# Editing an antibody against a ribonuclease regulator domain protein

The target is a Regulator of ribonuclease activity B domain-containing protein from Bacteroidota.

Target sequence: MQTDLTQLKSIFIKMNEDGFDTKSSLKWSFYFIDTRKDKLELLFRELKDYNYVIEKFDFNKDDEWVLQVSKIDSLTPEKLHKRNIAFNELADFYDAKLYDGWDVEKL

Starting antibody Fv, numbered sequentially along each chain: VH: QVQLVQSGAEVKKPGASVKVSCKASGYTSTIGLIHWVRQAPGQGLEWMGRIGADELPIKYAPRLQDRVTMTRDTSTSTVYMELSSLRSEDTAVYYCARFLQKSGMAYWGQGTTVTVSS VL: DVVMTQSPLSLPVTLGQPASISCKSSQSFGSKTQLAFVHWFQQRPGQSPRRLIYKLSKLSSGVPDRFSGSGSGTDFTLKISRVEAEDVGVYYCMQSLHIPATFGQGTRLEIK

A model of the two together, with the target as the first chain:
């Protein structure tokens, strides 16, 4: 999923207005989807080298595997935008159905 | 229409370094994940490595990893490959390429001839 | 390194006749997922390579359907159902799953 940089900047402003400290370290999650588990396992092998961990890796009701990986990080809209582009390219390289986006939670 | 445009031919002496650039043509905002492949005269293709976004690891062919460095400049949509300690066997055409699995599109640069001669 | 071994290395073919190129890998690509990392390239004289087949059997954009790819395990095949003059060049198989990615040594196709 691609959210443009303008949309990301607006989201970060909203998060700060709601009391979310986007300048601090937070737990950022990223989601990859495919019908085959072994594709997502290959993809995770590349992310493991960059300190991502599996938060959840489940088969859902739509007959798809969902890989949720996370990293403790301090992101800006610009850095997250670059990460989203990178993860779409990673999904393409490993032939995964899609990179489904991100979320964030306080530590 | 996306094309990959590489820097021009280079003539180098043994022991020198060469840095080849690869730029996405037009007004594209990203260059994407780029492979570097070389071809010595009369020989086959040799994969050198791949570079994507900074958040992803750069992968180098182990045989070259001590001499090759790949970098990117996102502001200019350009990727660079630098090969140091050049030898005569590094004489080759150097290609950058982008391979897409979902769209089925593949793009190759025009190639950059690097000649290493004493 | 995963070695990709092509045969034949030289392939003279009469126009309009079929051609077949074999590629064998030193390691097995035993699942549908792993087979998606086997590809074929064509290089015409004096040109950059072009991808013909990706994900074992998918035609790249603009590649005519007289080309096909198949295989399993360690054995992969590129076929041309009817060779045309424009098919002259060198053909390479490639695997991109294991680091380093590796190409076969190439098969030179010539019209004879």
């Amino acid at each position: 999923m691609q959210t443009d940089l303008t949309q990301l900047k607006s989201i970060f402003i909203k998060m700060n207005e709601d009391g979310f400290d986007t300048k601090s370290s937070l737990k950022w999650s990223f989601y990859f989807i495919d019908t085959r588990k072994d594709k997502l396992e290959l993809l995770f092998r590349e992310l493991k080298d960059y300190n991502y961990v599996i938060e959840k890796f489940d088969f859902n009701k739509d007959d798809e595997w969902v890989l949720q990986v996370s990293k403790i990080d301090s992101l800006t809209p610009e850095k997250l935008h670059k990460r989203n582009i990178a993860f779409n390219e990673l999904a393409d390289f490993y032939d995964a159905k899609l990179y489904d986006g991100w979320d964030v939670e306080k530590l | 229409q996306v094309q990959l445009v590489q820097s021009g031919a280079e003539v180098k002496k043994p022991g020198a370094s060469v840095k080849v650039s690869c730029k996405a043509s037009g007004y594209t905002s990203t260059i994407g994940l780029i492979h570097w492949v070389r071809q010595a005269p009369g020989q086959g293709l040799e994969w050198m490595g791949r570079i994507g976004a900074d958040e992803l690891p750069i992968k180098y062919a182990p045989r070259l990893q001590d001499r090759v460095t790949m970098t990117r400049d996102t502001s200019t949509s350009t990727v660079y490959m630098e090969l140091s300690s050049l030898r005569s066997e590094d004489t080759a055409v150097y290609y950058c390429a982008r391979f897409l699995q979902k769209s089925g599109m593949a793009y190759w640069g025009q190639g950059t001839t690097v000649t290493v001669s004493s | 390194d995963v070695v990709m071994t092509q045969s034949p290395l030289s392939l003279p073919v009469t126009l309009g006749q079929p051609a077949s190129i074999s590629c064998k890998s030193s390691q097995s690509f035993g699942s549908k997922t792993q087979l998606a990392f086997v590809h074929w390239f064509q290089q015409r004289p004096g040109q950059s390579p072009r991808r013909l087949i990706y994900k074992l059997s998918k035609l790249s954009s603009g590649v005519p359907d007289r080309f096909s790819g198949s295989g399993s395990g360690t054995d992969f095949t590129l076929k041309i159902s009817r060779v045309e003059a424009e098919d002259v060049g060198v053909y390479y198989c490639m695997q991109s799953l294991h680091i380093p990615a590796t190409f076969g040594q190439g098969t030179r196709l010539e019209i004879k």

All structures and outcomes here are computed predictions, plausible but not confirmed by measurement.

## Round 1: Heavy-chain D54E

D54E lengthens an acidic side chain in CDR-H2 that only grazes target Y50. Predicted affinity is essentially unchanged, so the starting design remains the current lead. The glutamate brushes target K82 instead, apparently trading one marginal contact for another.

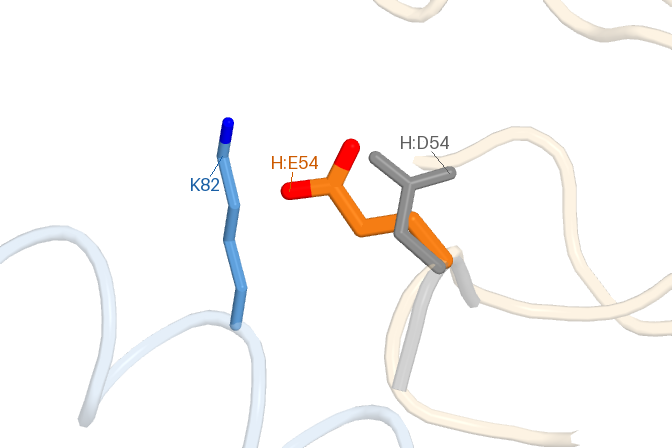
Heavy-chain D54E near target K82, with the old side chain in gray, the new one in orange and the target in blue. Each close-up shows one of several predicted models, with close polar atoms joined by dashes; only those that persist from model to model count as bonds in the text.

## Round 2: Light-chain K55H

K55H replaces a CDR-L2 lysine that forms a salt bridge with target D95. The variant is predicted to bind more weakly and is set aside. Histidine still touches D95, but the bridge is gone, and heavy-chain K102 stops resting against target K97. A mostly neutral histidine is probably a poorer partner for the aspartate.

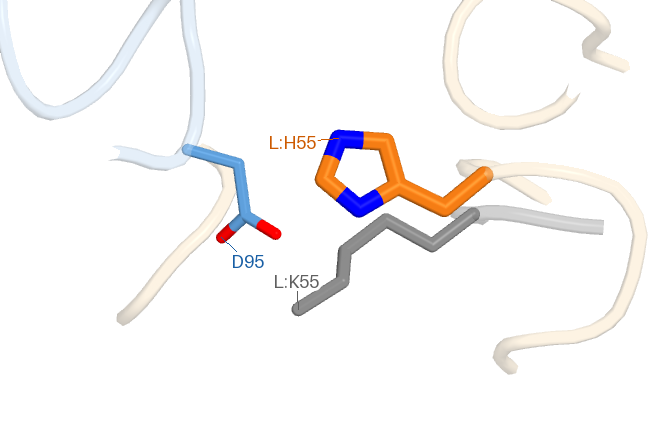
Light-chain K55H beside target D95.

## Round 3: Heavy-chain F99N

In CDR-H3, F99N swaps a ring that skims target D92 for a small amide. The modelled interaction gets weaker, and F99 stays. Asparagine only brushes target D92 and F93. Light-chain F37 gains contact with F93, but heavy-chain Q101 and K102 lose their packing against target D92 and K97, respectively. The ring may help hold the loop in shape.

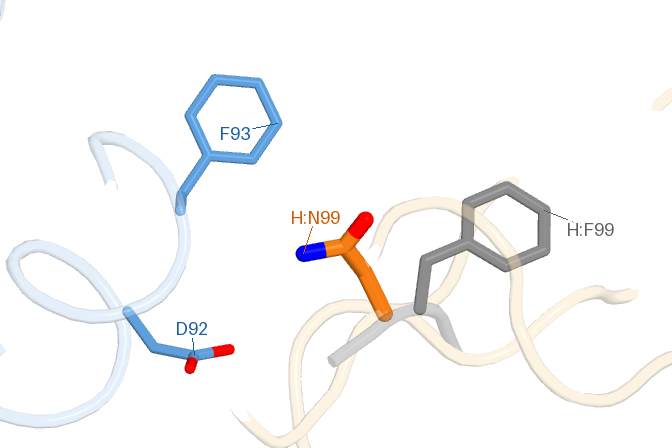
Heavy-chain F99N with target D92 and F93.

## Round 4: Heavy-chain R50W

R50W puts tryptophan in place of a CDR-H2 arginine that forms a salt bridge with target E46 and leans on target F93. Predicted affinity rises sharply, making this the current lead.

Tryptophan keeps the F93 contact without the bridge, and its surroundings shift. Heavy-chain L33, A53 and D54 gain contacts with target E89, I85 and K79, respectively. Heavy-chain E55 leaves target R83, and heavy-chain P57 leaves target E46 and Y50. The gain may come from the broad aromatic surface, the resettled loop, or both.

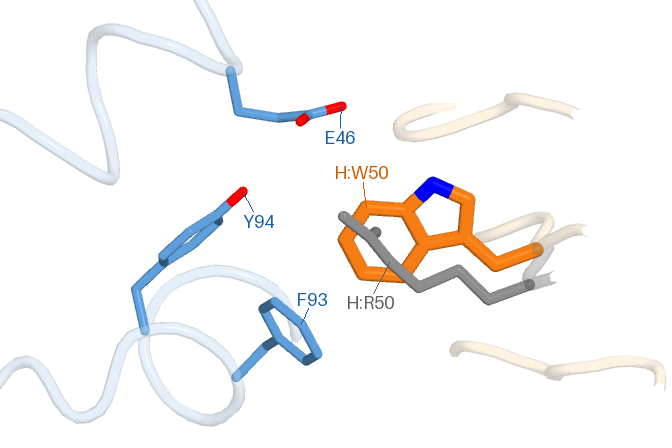
Heavy-chain R50W among target E46, F93 and Y94.

## Round 5: Heavy-chain W50R/G52L/P57W

W50R/G52L/P57W restores the arginine and enlarges two other CDR-H2 residues. Beforehand, W50 touches target F93, G52 has no stable partner, and P57 lies against target L90. The combination is predicted to bind more tightly and becomes the current lead.

R50 recovers its bridge to target E46. L52 covers target A86, E89 and L90, while W57 spreads across target E46, L47, Y50, Y52, F87 and L90. Heavy-chain E55 gains a salt bridge to target R83, although heavy-chain A53 and D54 lose contacts. Covering this largely hydrophobic patch probably helps, but the credit cannot be assigned to any one edit.

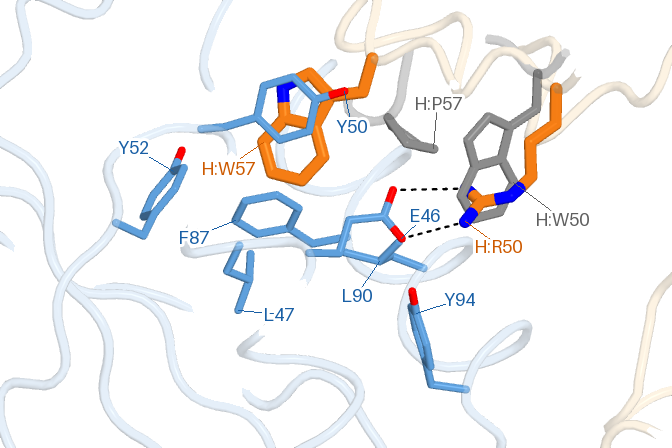
Heavy-chain P57W and W50R with target E46, L47, Y50, Y52, F87, L90 and Y94.

## Round 6: Light-chain T33N

T33N alters a CDR-L1 threonine that hydrogen-bonds to target R36 and D38 and sits against D38 and K39. Predicted affinity falls, so threonine is retained. Asparagine preserves the D38 and K39 contacts but misses the bond to R36. Its amide probably cannot match the placement of threonine's hydroxyl.

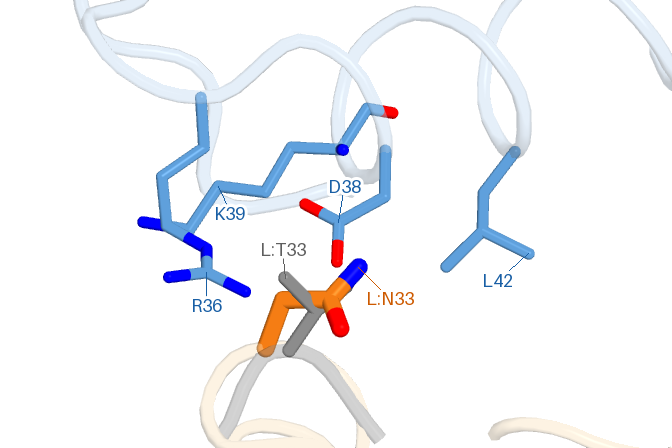
Light-chain T33N with target R36, D38, K39 and L42.

## Round 7: Heavy-chain G32A

G32A adds a methyl group in CDR-H1, where glycine lightly touches target E89. The modelled interaction weakens, and the edit is dropped. Alanine makes the same faint contact, but its neighbors change partners. Heavy-chain T30 and L33 lose their packing against target I85 and E89, while heavy-chain I31 picks up target K82 and I85. Glycine may allow a loop shape that alanine disturbs.

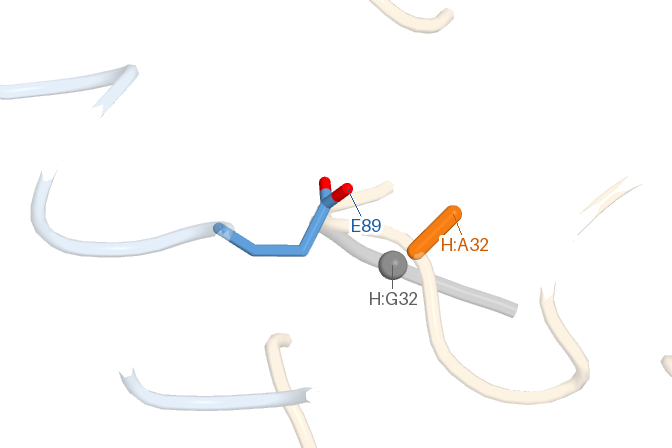
Heavy-chain G32A next to target E89.

## Round 8: Light-chain K32D

K32D reverses the charge of a CDR-L1 residue that just reaches target R36. Predicted binding holds roughly steady, and the current lead keeps its lysine. An aspartate could in principle pair with that arginine, but this one finds no lasting target contact, which may be why its charge matters little.

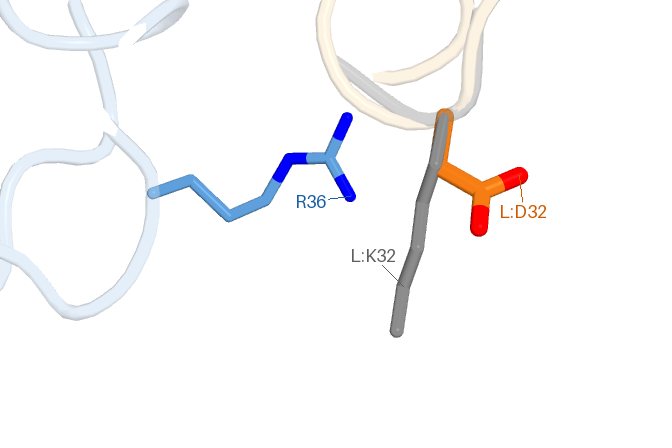
Light-chain K32D near target R36.

## Round 9: Heavy-chain R50I/L52A/R98K

R50I/L52A/R98K shortens side chains in CDR-H2 and CDR-H3. R50 pairs with target E46 and touches F93, L52 covers target A86, E89 and L90, and R98 forms a salt bridge with target E89. Predicted affinity falls steeply, and none of the edits is kept.

I50 retains only the F93 contact, A52 hardly reaches A86 and E89, and K98 has no stable partner. The bridge from heavy-chain E55 to target R83 also goes. Those losses seem to outweigh new contacts from heavy-chain A53 and D54, though each edit's share is unknown.

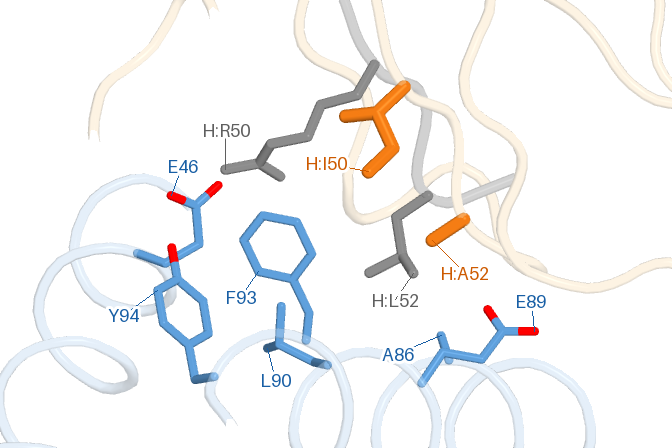
Heavy-chain L52A and R50I with target E46, A86, E89, L90, F93 and Y94.

## Round 10: Heavy-chain L52W/K59F and light-chain T33K

Heavy-chain L52W/K59F comes together with light-chain T33K. L52 sits on target A86, E89 and L90, K59 touches target E46 and bridges to D49, and T33 hydrogen-bonds to target R36 and D38. The variant is predicted to bind far more weakly, so the current lead stands.

The variant cannot be placed reliably on the target, leaving its contacts unknown. Crowding by tryptophan, loss of the D49 bridge, and repulsion between the new lysine and target R36 or K39 are all possible causes.

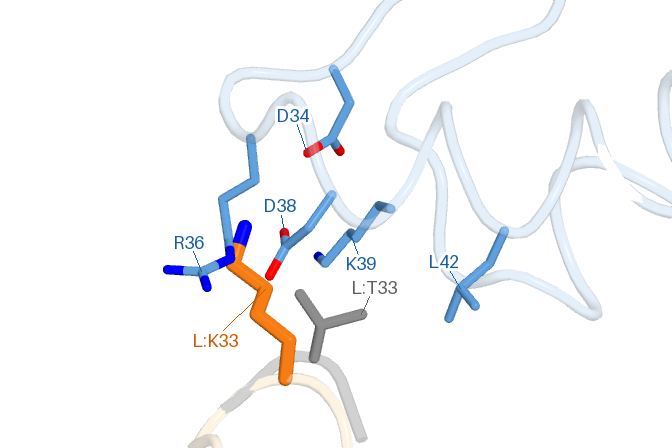
Light-chain T33K, overlaid on the current lead's pose, with target D34, R36, D38, K39 and L42.

## Round 11: Heavy-chain R50K

R50K keeps the positive charge at the position that contacts target E46 and F93. The modelled interaction gets much weaker, and arginine stays. Lysine still bridges to E46 but loses F93, and heavy-chain L33, D54 and E55 lose packing against target E89, K82 and R83.

Charge alone seems insufficient here. Arginine and tryptophan both offer F93 a broad, flat group, which lysine and round 9's isoleucine lack.

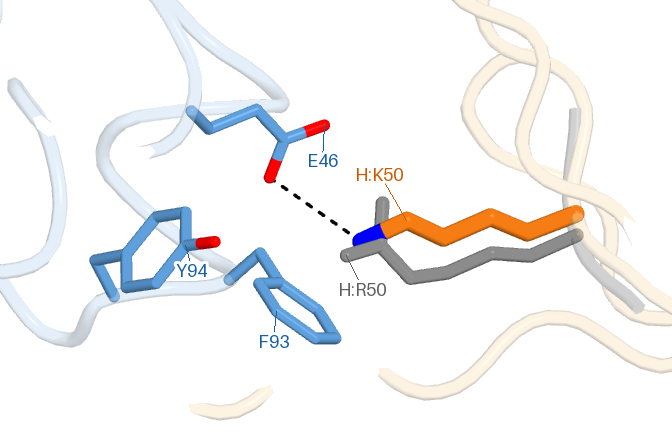
Heavy-chain R50K with target E46, F93 and Y94.

## Round 12: Heavy-chain E55R

E55R flips the charge of a CDR-H2 glutamate that forms a salt bridge with target R83 and touches A86. Predicted affinity drops substantially, and the edit is discarded. The arginine has no settled target contact, and other packing is lost, including that of heavy-chain W57 against target E46. Repulsion from R83 plausibly unsettles the loop.

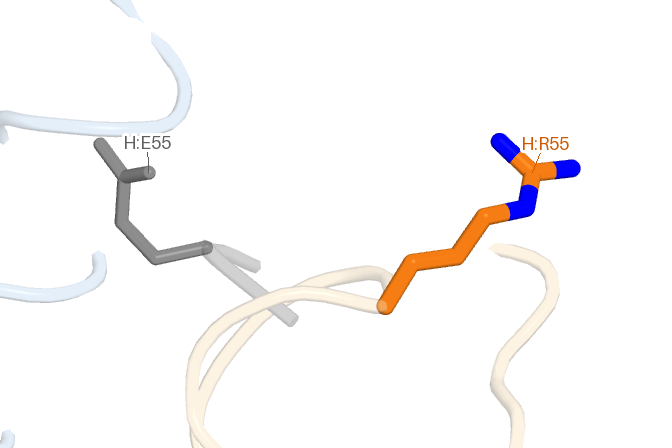
Heavy-chain E55R, with the earlier binder overlaid on the new pose and no target residue near enough to draw.

## Round 13: Light-chain S96D

S96D places an acid in CDR-L3, where serine grazes target F93. The variant is predicted to bind about as tightly as the current lead and is not adopted. Aspartate makes fuller contact with F93, but a charged group probably gains little against a nonpolar ring.

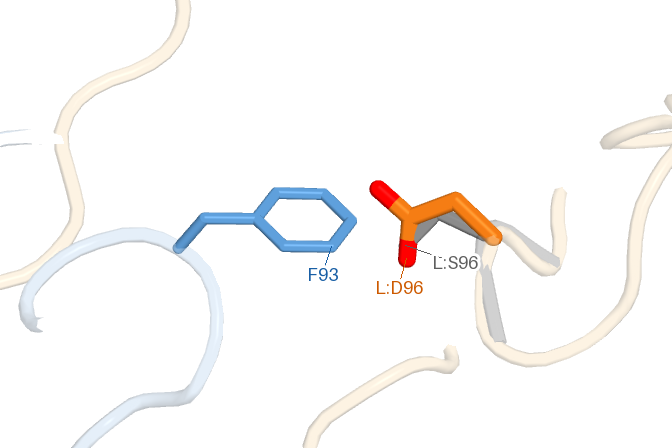
Light-chain S96D beside target F93.

## Round 14: Heavy-chain D54E

D54E returns in a CDR-H2 loop where the aspartate now rests against target K82. Predicted affinity rises, and this variant becomes the current lead. Glutamate keeps K82 and also reaches target I85, suggesting a benefit from its extra length. The same edit is neutral in round 1, so the loop carrying L52 and W57 probably positions it better.

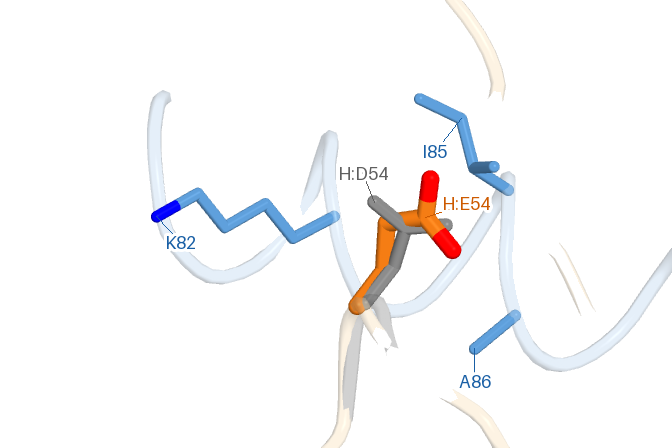
Heavy-chain D54E with target K82, I85 and A86.

## Round 15: Light-chain S96M

S96M puts a longer, nonpolar side chain in place of the serine at the edge of target F93. The modelled interaction is about as strong as before, so serine remains. Methionine also only skims the ring, apparently adding little useful surface. Elsewhere, heavy-chain R72 comes near the like-charged target K82, and heavy-chain Q101 loses its hydrogen bond to the F93 backbone.

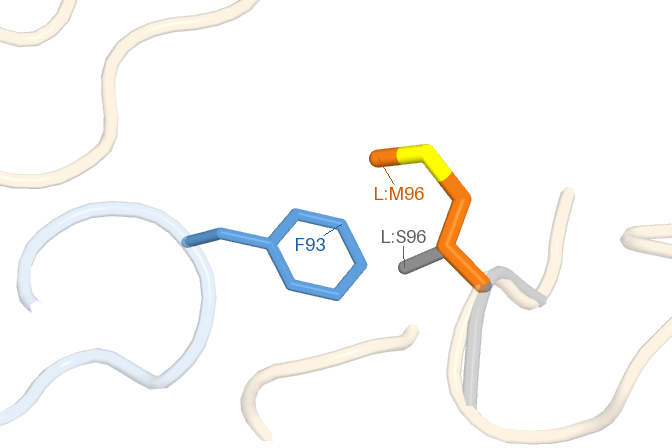
Light-chain S96M near target F93.

## Round 16: Heavy-chain Q101A

Q101A trims a CDR-H3 glutamine that lies against target D92, binds it through a backbone hydrogen bond, and also bonds to the backbone of target F93. Predicted affinity hardly moves, and the current lead is unchanged. Alanine keeps only the backbone bond to D92, while light-chain A36 gains contact with target D95. The glutamine side chain may be dispensable, or the new contact may offset its loss.

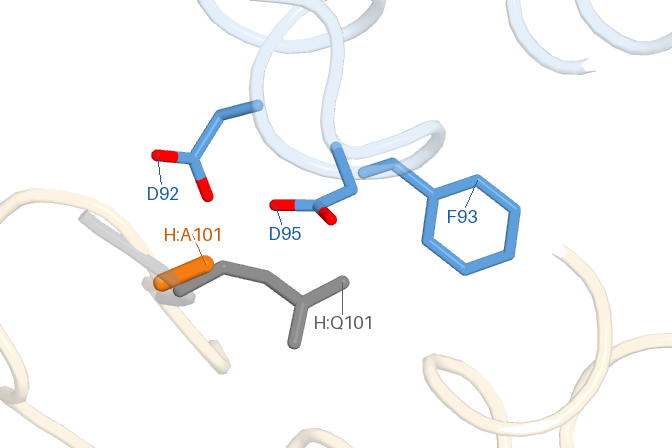
Heavy-chain Q101A with target D92, F93 and D95.

## What the predictions favor

The best design is the one from round 14. It differs from the start by heavy-chain G52L/D54E/P57W and is predicted to bind much more tightly, with a confidently modelled interface.

Final sequence: VH: QVQLVQSGAEVKKPGASVKVSCKASGYTSTIGLIHWVRQAPGQGLEWMGRILAEELWIKYAPRLQDRVTMTRDTSTSTVYMELSSLRSEDTAVYYCARFLQKSGMAYWGQGTTVTVSS VL: DVVMTQSPLSLPVTLGQPASISCKSSQSFGSKTQLAFVHWFQQRPGQSPRRLIYKLSKLSSGVPDRFSGSGSGTDFTLKISRVEAEDVGVYYCMQSLHIPATFGQGTRLEIK

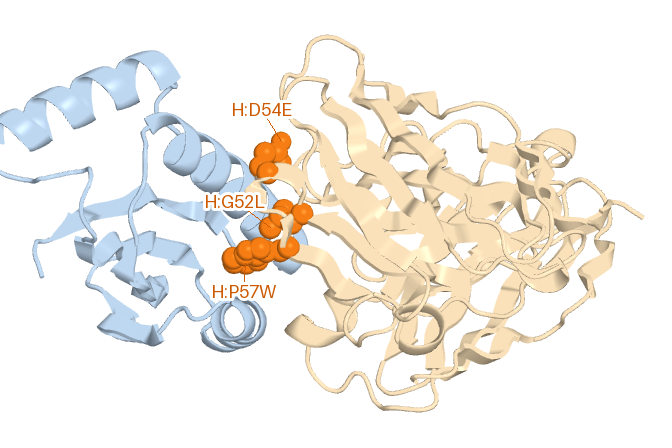
The final complex, with the target in pale blue, the binder in pale orange and side chains that differ from the start as orange spheres.

The predictions favor hydrophobic cover for the target's helices. Heavy-chain L52 lies over target A86, E89 and L90, and heavy-chain W57 over target L47, Y50, Y52 and F87, although neither is tested alone. Heavy-chain position 50 appears to want a large, flat group against target F93. Tryptophan outperforms arginine in the starting loop but is untested alongside L52 and W57.

Around that core, the favored design matches charges: heavy-chain E55 with target R83, and light-chain K55 with target D95. Heavy-chain K59 and R98 also pair with target D49 and E89, but are only varied in combinations. Reach and geometry seem to matter too, favoring glutamate at heavy-chain 54 and threonine at light-chain 33.

The predictions argue against breaking those charge pairs, putting lysine at heavy-chain 50, or assuming that heavy-chain G32 and F99 are free to change because they scarcely meet the target. Light-chain 32 and 96 and heavy-chain 101 tolerate the substitutions tried, with no clear gain in predicted affinity.